The target is a nicotinamidase from Bacillota, an enzyme that hydrolyses nicotinamide to nicotinic acid. The site addressed here consists mostly of loops, bordered by helices, and mixes aromatic and aliphatic side chains with charged ones, many of them acidic.

Target sequence: MKTLVIVDGQNDFISGSLACHEALEAMKRLVNFIESHPEIQVVYTADWHKPTNQSFQVNGGIWPVHCVEGTEGACLYQRFYDLSREASRPNKANLFKKGKNDDVEEYSGCKGVNELGTTLEESLQGEVYVAGLASEYCVRETLLGLAKKGLDVKLYLPGVGYVNKEDHMKNLEDLKGQGFTLLEE

The starting design is a helical minibinder of 88 residues: VDFDFAALSAERKRAILRELLRELEQGAELFSFSYIWALRQALAEATTSEELSEALRRIYGYARRQRRRSRRSRAFYELFLRVVREIA

Helix 2 of the binder lies against target Ile62, Trp63, Pro64 and Tyr137, while helix 3 follows the target loops around Gly60 and Asp103. Each design makes one or more binder replacements in the running best, which at first is the starting design. All structures and outcomes described here are model predictions, and none has been checked by experiment.

## Design 1: Glu25Leu

With Glu25Leu, in helix 1, predicted affinity falls. The glutamate only grazes target Lys170, and the leucine does the same. The contacts therefore say little, although removing a negative charge near a lysine may cost some electrostatic attraction.

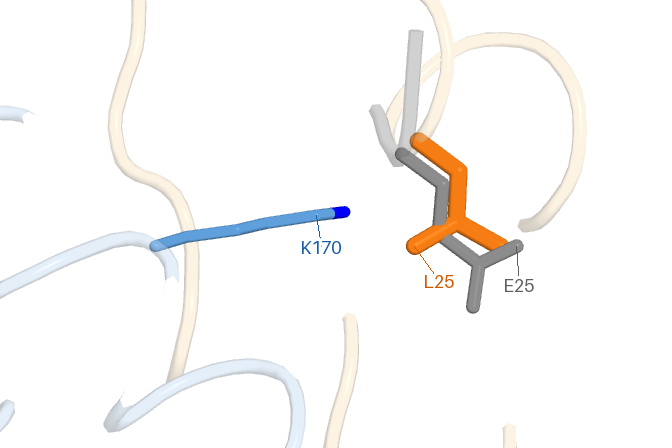
Glu25Leu beside target Lys170, with the old side chain in gray, the new one in orange and the target in blue. Dashes in these pictures mark polar contacts in a single prediction; the text counts only contacts that most of the models share.

## Design 2: Trp37Ile + Ala38Phe + Arg58Leu

The combination Trp37Ile + Ala38Phe + Arg58Leu is expected to be a much weaker binder. In the running best, helix 2 sets Trp37 against target Trp63 and Pro64, and Ala38 against target Ile62, while Arg58 of helix 3 lies along target Gln57, Gly60 and Gly61. After the replacements, the model cannot place the binder reliably. A large ring, a small side chain and a positive charge are all lost together, so no single replacement can be blamed.

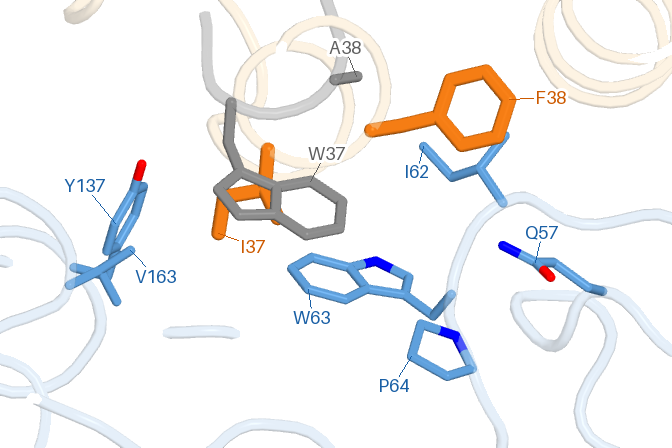
Trp37Ile + Ala38Phe, with target residues including Ile62, Trp63 and Pro64.

## Design 3: Glu25Ser

Glu25Ser is expected to reduce affinity. Where the glutamate brushes target Lys170, the serine forms a backbone hydrogen bond to it. Serine is small and polar, leucine larger and hydrophobic, so their shared outcome points tentatively to the charge that both lack.

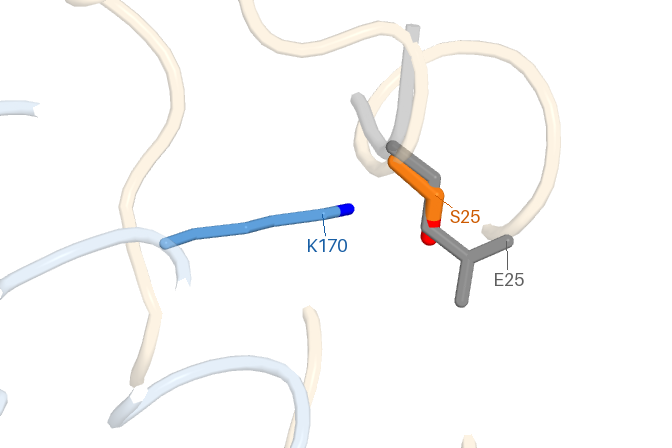
Glu25Ser next to target Lys170.

## Design 4: Arg58Tyr

Predicted affinity falls sharply with Arg58Tyr. The arginine runs along target Gln57, Gly60 and Gly61, whereas the tyrosine variant has no dependable bound arrangement. A glycine-rich loop exposes its backbone, which may suit a flexible, positively charged side chain better than a rigid ring.

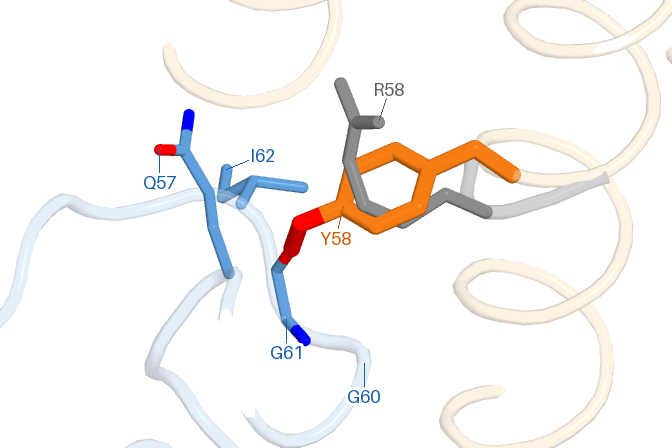
Arg58Tyr with target Gln57, Gly60, Gly61 and Ile62.

## Design 5: Tyr62Gln

Tyr62Gln, in helix 3, makes the design less likely to bind, by the model. The tyrosine rests against target Ser55, Gly61, Ile62 and Glu105 and hydrogen-bonds to the last. Glutamine keeps that bond but otherwise touches only target Ile62. Binder Arg65 and Gln66 gain hydrogen bonds to the target backbone at Gln54 and Glu105, respectively, yet these apparently cannot make up for the broad surface of the ring.

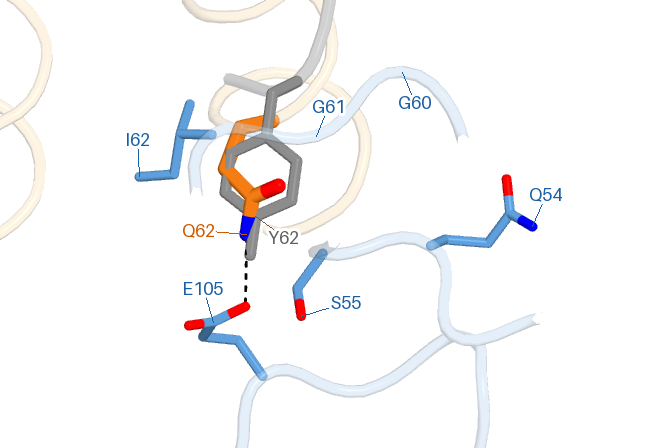
Tyr62Gln among target residues including Ser55, Gly61, Ile62 and Glu105.

## Design 6: Phe33Ile

Phe33Ile, in helix 2, is predicted to be harmless but brings no gain and is not kept. Like phenylalanine, isoleucine contacts target Glu136 and Tyr137, with a backbone hydrogen bond to the latter, but it no longer reaches target Asp167. Binder Leu30 now meets target Arg140 and Asn171, while binder Arg40 and Arg69 lose hydrogen bonds. An aromatic ring seems unnecessary at position 33.

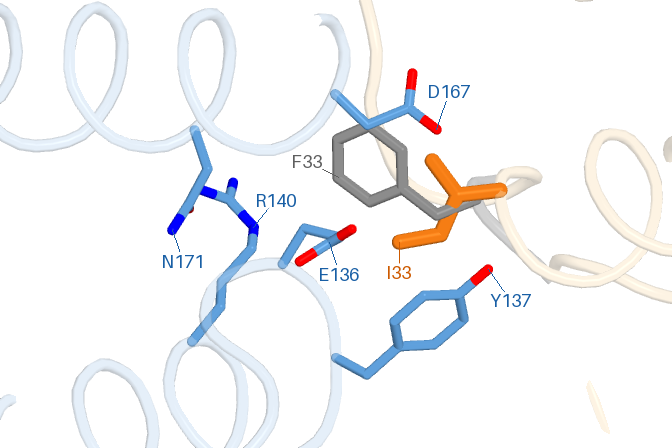
Phe33Ile with target Glu136, Tyr137, Arg140, Asp167 and Asn171.

## Design 7: Ser34Tyr

Ser34Tyr, also in helix 2, is predicted to be very harmful. The serine sits against target Trp63, whereas the tyrosine meets target Tyr107 and Tyr137 instead. Contacts between aromatic rings are often favorable, but there may be too little room here to accept a ring without disturbing the fit of the helix.

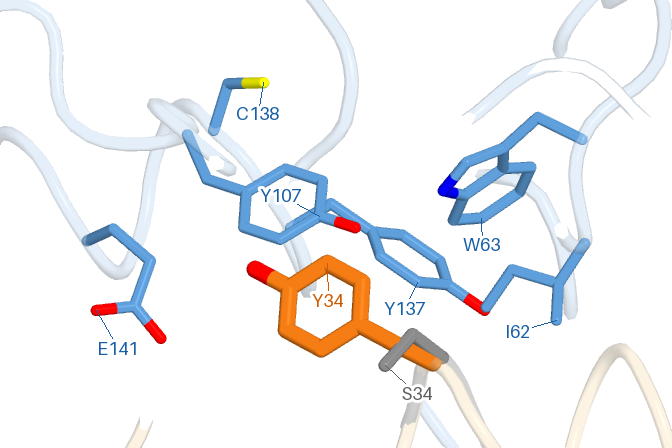
Ser34Tyr amid target residues including Trp63, Tyr107 and Tyr137.

## Design 8: Glu25Tyr

Glu25Tyr is expected to give a weaker binder. In place of the glutamate's glancing contact, the tyrosine lies against target Glu166 and Lys170 and hydrogen-bonds to target Asp167, while binder Arg40 loses its hydrogen bond to target Asn164. Added contact is thus no guarantee of improvement. As with leucine and serine, the missing negative charge is a plausible cause.

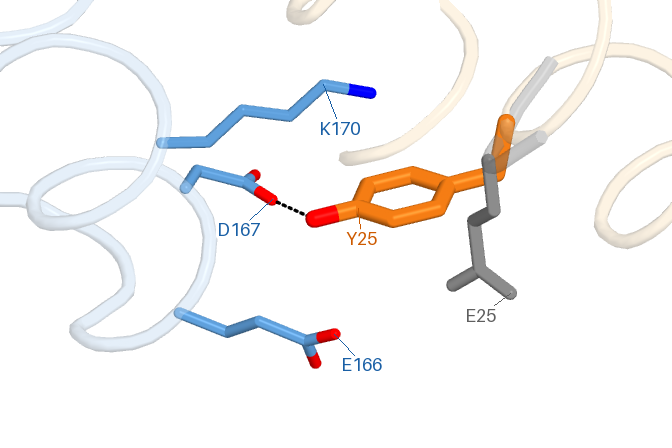
Glu25Tyr beside target Glu166, Asp167 and Lys170.

## Design 9: Phe33Arg + Ser34Leu + Tyr62Thr

With Phe33Arg + Ser34Leu + Tyr62Thr, the design is far less likely to bind, by the model. The original residues contact the target around Tyr137, Trp63 and Ile62, respectively, but the new complex is too uncertain to interpret. Added bulk at binder position 34 and loss of the ring at 62 echo earlier unfavorable replacements, although their effects cannot be separated from that of Arg33.

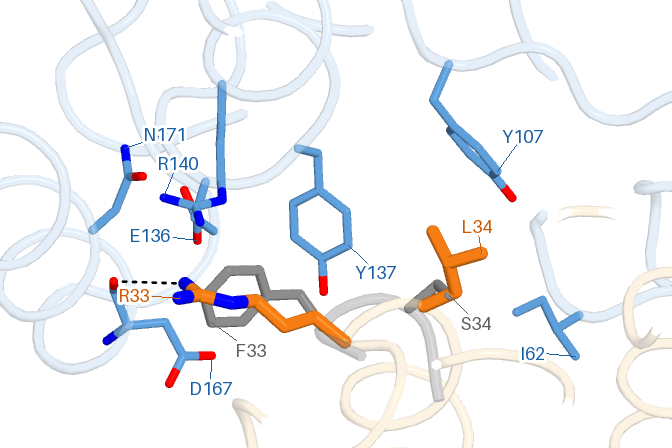
Phe33Arg + Ser34Leu, with target residues including Tyr107, Glu136 and Tyr137.

## Design 10: Gln26Ala + Phe33Pro + Ile36Arg

Predicted affinity rises with Gln26Ala + Phe33Pro + Ile36Arg, which becomes the running best. Position 26, in helix 1, has no lasting target contact before or after. Pro33 keeps the contact and backbone hydrogen bond with target Tyr137 and trades target Glu136 and Asp167 for Tyr107. Further along helix 2, Ile36 scarcely reaches target Asp167, but Arg36 forms a salt bridge with it.

Elsewhere, binder Glu29 gains a salt bridge to target Arg140, though it also approaches the like-charged target Asp174, and binder Ser34 hydrogen-bonds to target Glu105. Binder Arg40 loses its bond to target Asn164, and binder Arg58 leaves target Gly60. Arginine suits an acidic patch, and proline is often well accommodated at the start of a helix, but no replacement can be credited alone.

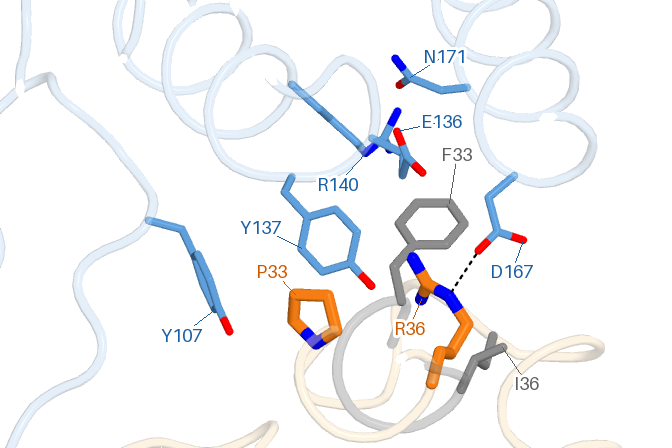
Phe33Pro + Ile36Arg, with target residues including Tyr107, Tyr137 and Asp167.

## Design 11: Glu29Asp

Glu29Asp, in the loop before helix 2, leaves predicted affinity about the same, and the running best stands. The shorter acid retains both the salt bridge with target Arg140 and the proximity to target Asp174. A few contacts shift elsewhere, but either side-chain length appears able to deliver the charge.

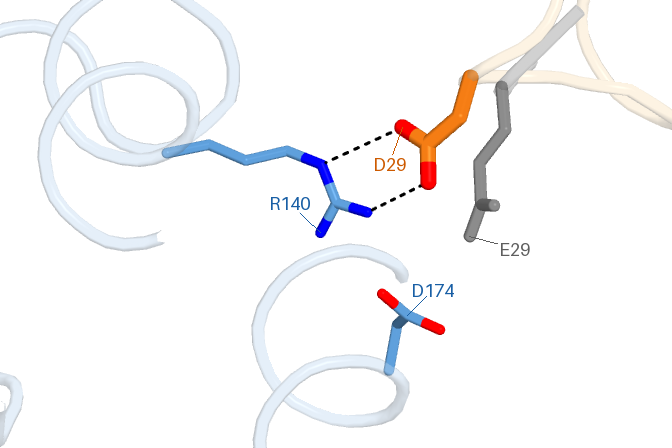
Glu29Asp with target Arg140 and Asp174.

## Design 12: Leu39Ala

Leu39Ala, in helix 2, is predicted to be helpful and is carried forward. Neither side chain touches the target consistently. Binder Ser32 gains a hydrogen bond to target Glu105, and binder Ser34 meets target Ile62 as binder Tyr35 leaves it. Backbone hydrogen bonds are lost between binder Pro33 and target Tyr137, and between binder Arg69 and target Asp103. The smaller residue may let the helix settle differently, but the contacts do not clearly explain the gain.

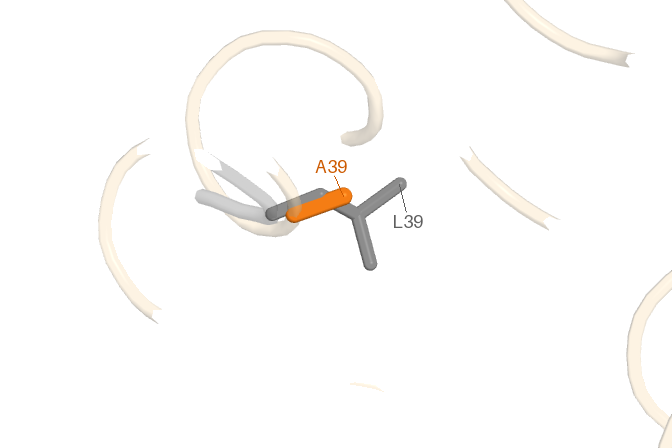
Leu39Ala, with no target residue near enough to be drawn.

## Design 13: Glu29Asp + Ser34Gly

The pair Glu29Asp + Ser34Gly is expected to enhance affinity, and both replacements enter the running best. Asp29 keeps the salt bridge to target Arg140, with the acidic target Glu141 now nearby as well as Asp174. Gly34 gives up the serine's contacts with target Ile62, Trp63 and Glu105 for a backbone hydrogen bond to target Tyr107. Among other shifts, binder Tyr35 returns to target Ile62, binder Arg36 bonds to the backbone of target Glu136, and binder Tyr62 loses its hydrogen bond to target Glu105.

Because Glu29Asp alone is neutral, glycine is the likelier source of the gain, although that comparison lacks Leu39Ala. Removing the side chain may allow a closer approach of the backbone, consistent with the poor showing of tyrosine here.

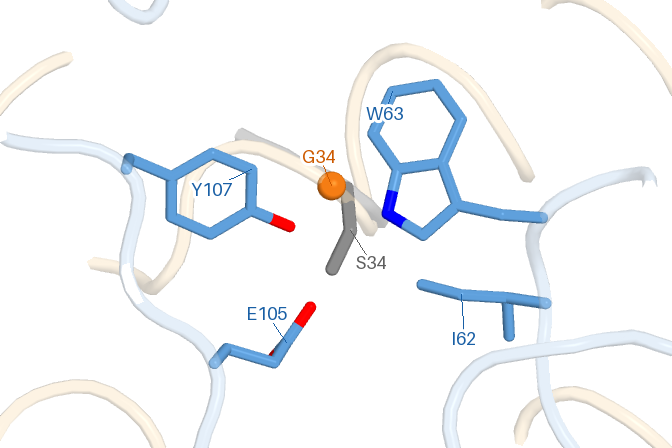
Ser34Gly with target Ile62, Trp63, Glu105 and Tyr107.

## Design 14: Trp37Gln

Trp37Gln is predicted to be harmful and is not kept. In the running best, the tryptophan spans target Leu18, Trp63, Pro64 and Tyr137, whereas glutamine reaches only target Trp63 and Val163. Binder Tyr62 regains its hydrogen bond to target Glu105, and binder Arg36 loses its bond to target Glu136. A smaller, polar amide probably covers this largely hydrophobic patch less well than an indole ring.

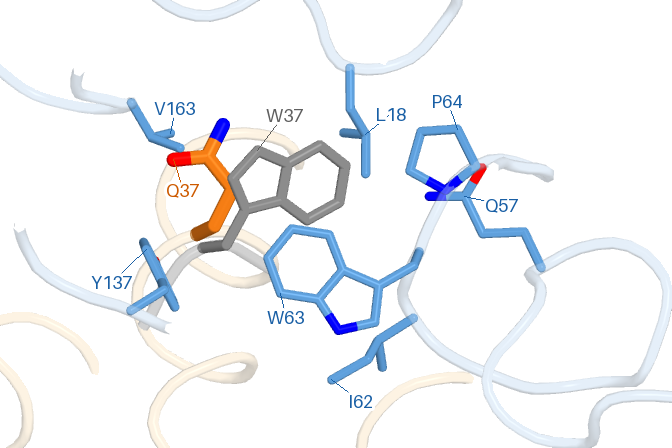
Trp37Gln among target residues including Leu18, Trp63, Pro64, Tyr137 and Val163.

## Design 15: Ala38Ile

Ala38Ile is expected to bind about as well as the running best, so alanine stays. Both side chains touch target Ile62. Binder Arg58 gains hydrogen bonds to the target backbone at Gln57 and Gly61, and target Glu105 bonds to binder Tyr62 instead of binder Ser32. The position seems to tolerate a larger aliphatic group without profiting from it.

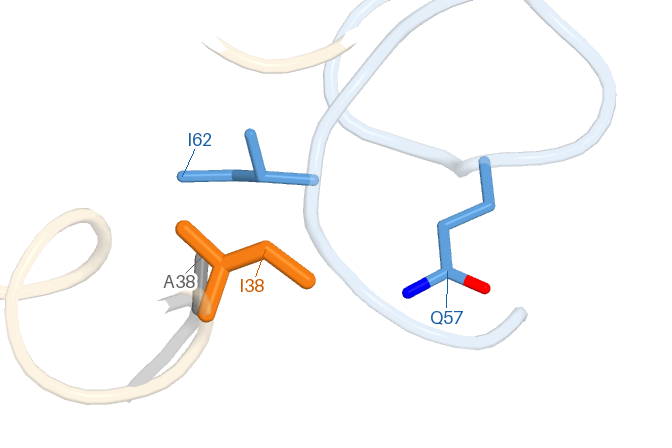
Ala38Ile near target Gln57 and Ile62.

## Design 16: Arg65Asn

Predicted affinity is essentially unchanged by Arg65Asn, in helix 3, and the replacement is not adopted. The arginine hydrogen-bonds to the backbone of target Gly60, whereas the asparagine makes no persistent contact. That bond appears to contribute little, perhaps because water can satisfy the same groups.

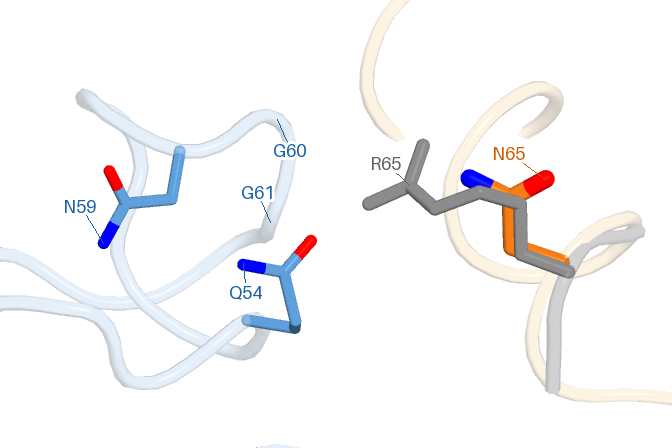
Arg65Asn with target Gln54, Asn59, Gly60 and Gly61.

## The overall best and what the target favors

The overall best is design 13, which carries Gln26Ala + Glu29Asp + Phe33Pro + Ser34Gly + Ile36Arg + Leu39Ala. It is expected to be a much stronger binder than the starting design, and its interface is modelled with confidence.

Final sequence: VDFDFAALSAERKRAILRELLRELEAGADLFSPGYRWAARQALAEATTSEELSEALRRIYGYARRQRRRSRRSRAFYELFLRVVREIA

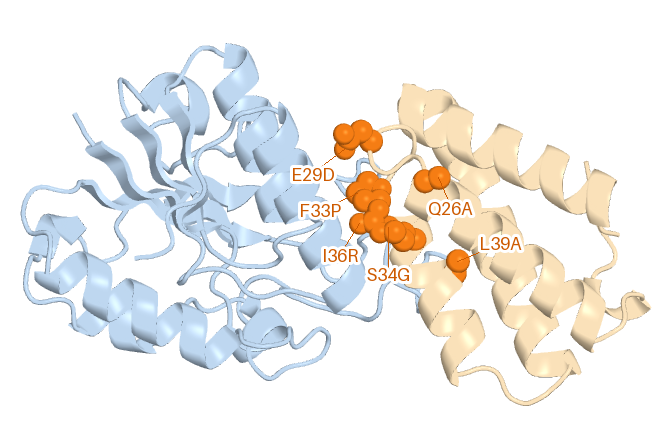
The whole final complex, with the target in pale blue, the binder in pale orange and side chains that differ from the start as orange spheres.

The predictions favor an interface carried by binder helices 2 and 3. Large aromatic side chains suit binder position 37, over the patch around target Trp63, and position 62, against target Gly61, Ile62 and Glu105. Arginine suits binder position 58, along the target's glycine-rich loop, and position 34 does best when very small, with glycine the apparent preference.

The favored design also matches charges, setting binder Arg36 and Arg40 against target Asp167, binder Arg69 and Arg72 against target Asp103 and Glu141, and an acid at binder position 29 against target Arg140. Most of these pairings are not tested individually. Binder positions 33, 38 and 65 allow some variation, and alanine is preferred to leucine at 39 despite making no direct contact. The changes to avoid in the binder, by the model, are bulk at 34, glutamine in place of the rings at 37 and 62, tyrosine at 58, and uncharged replacements for Glu25.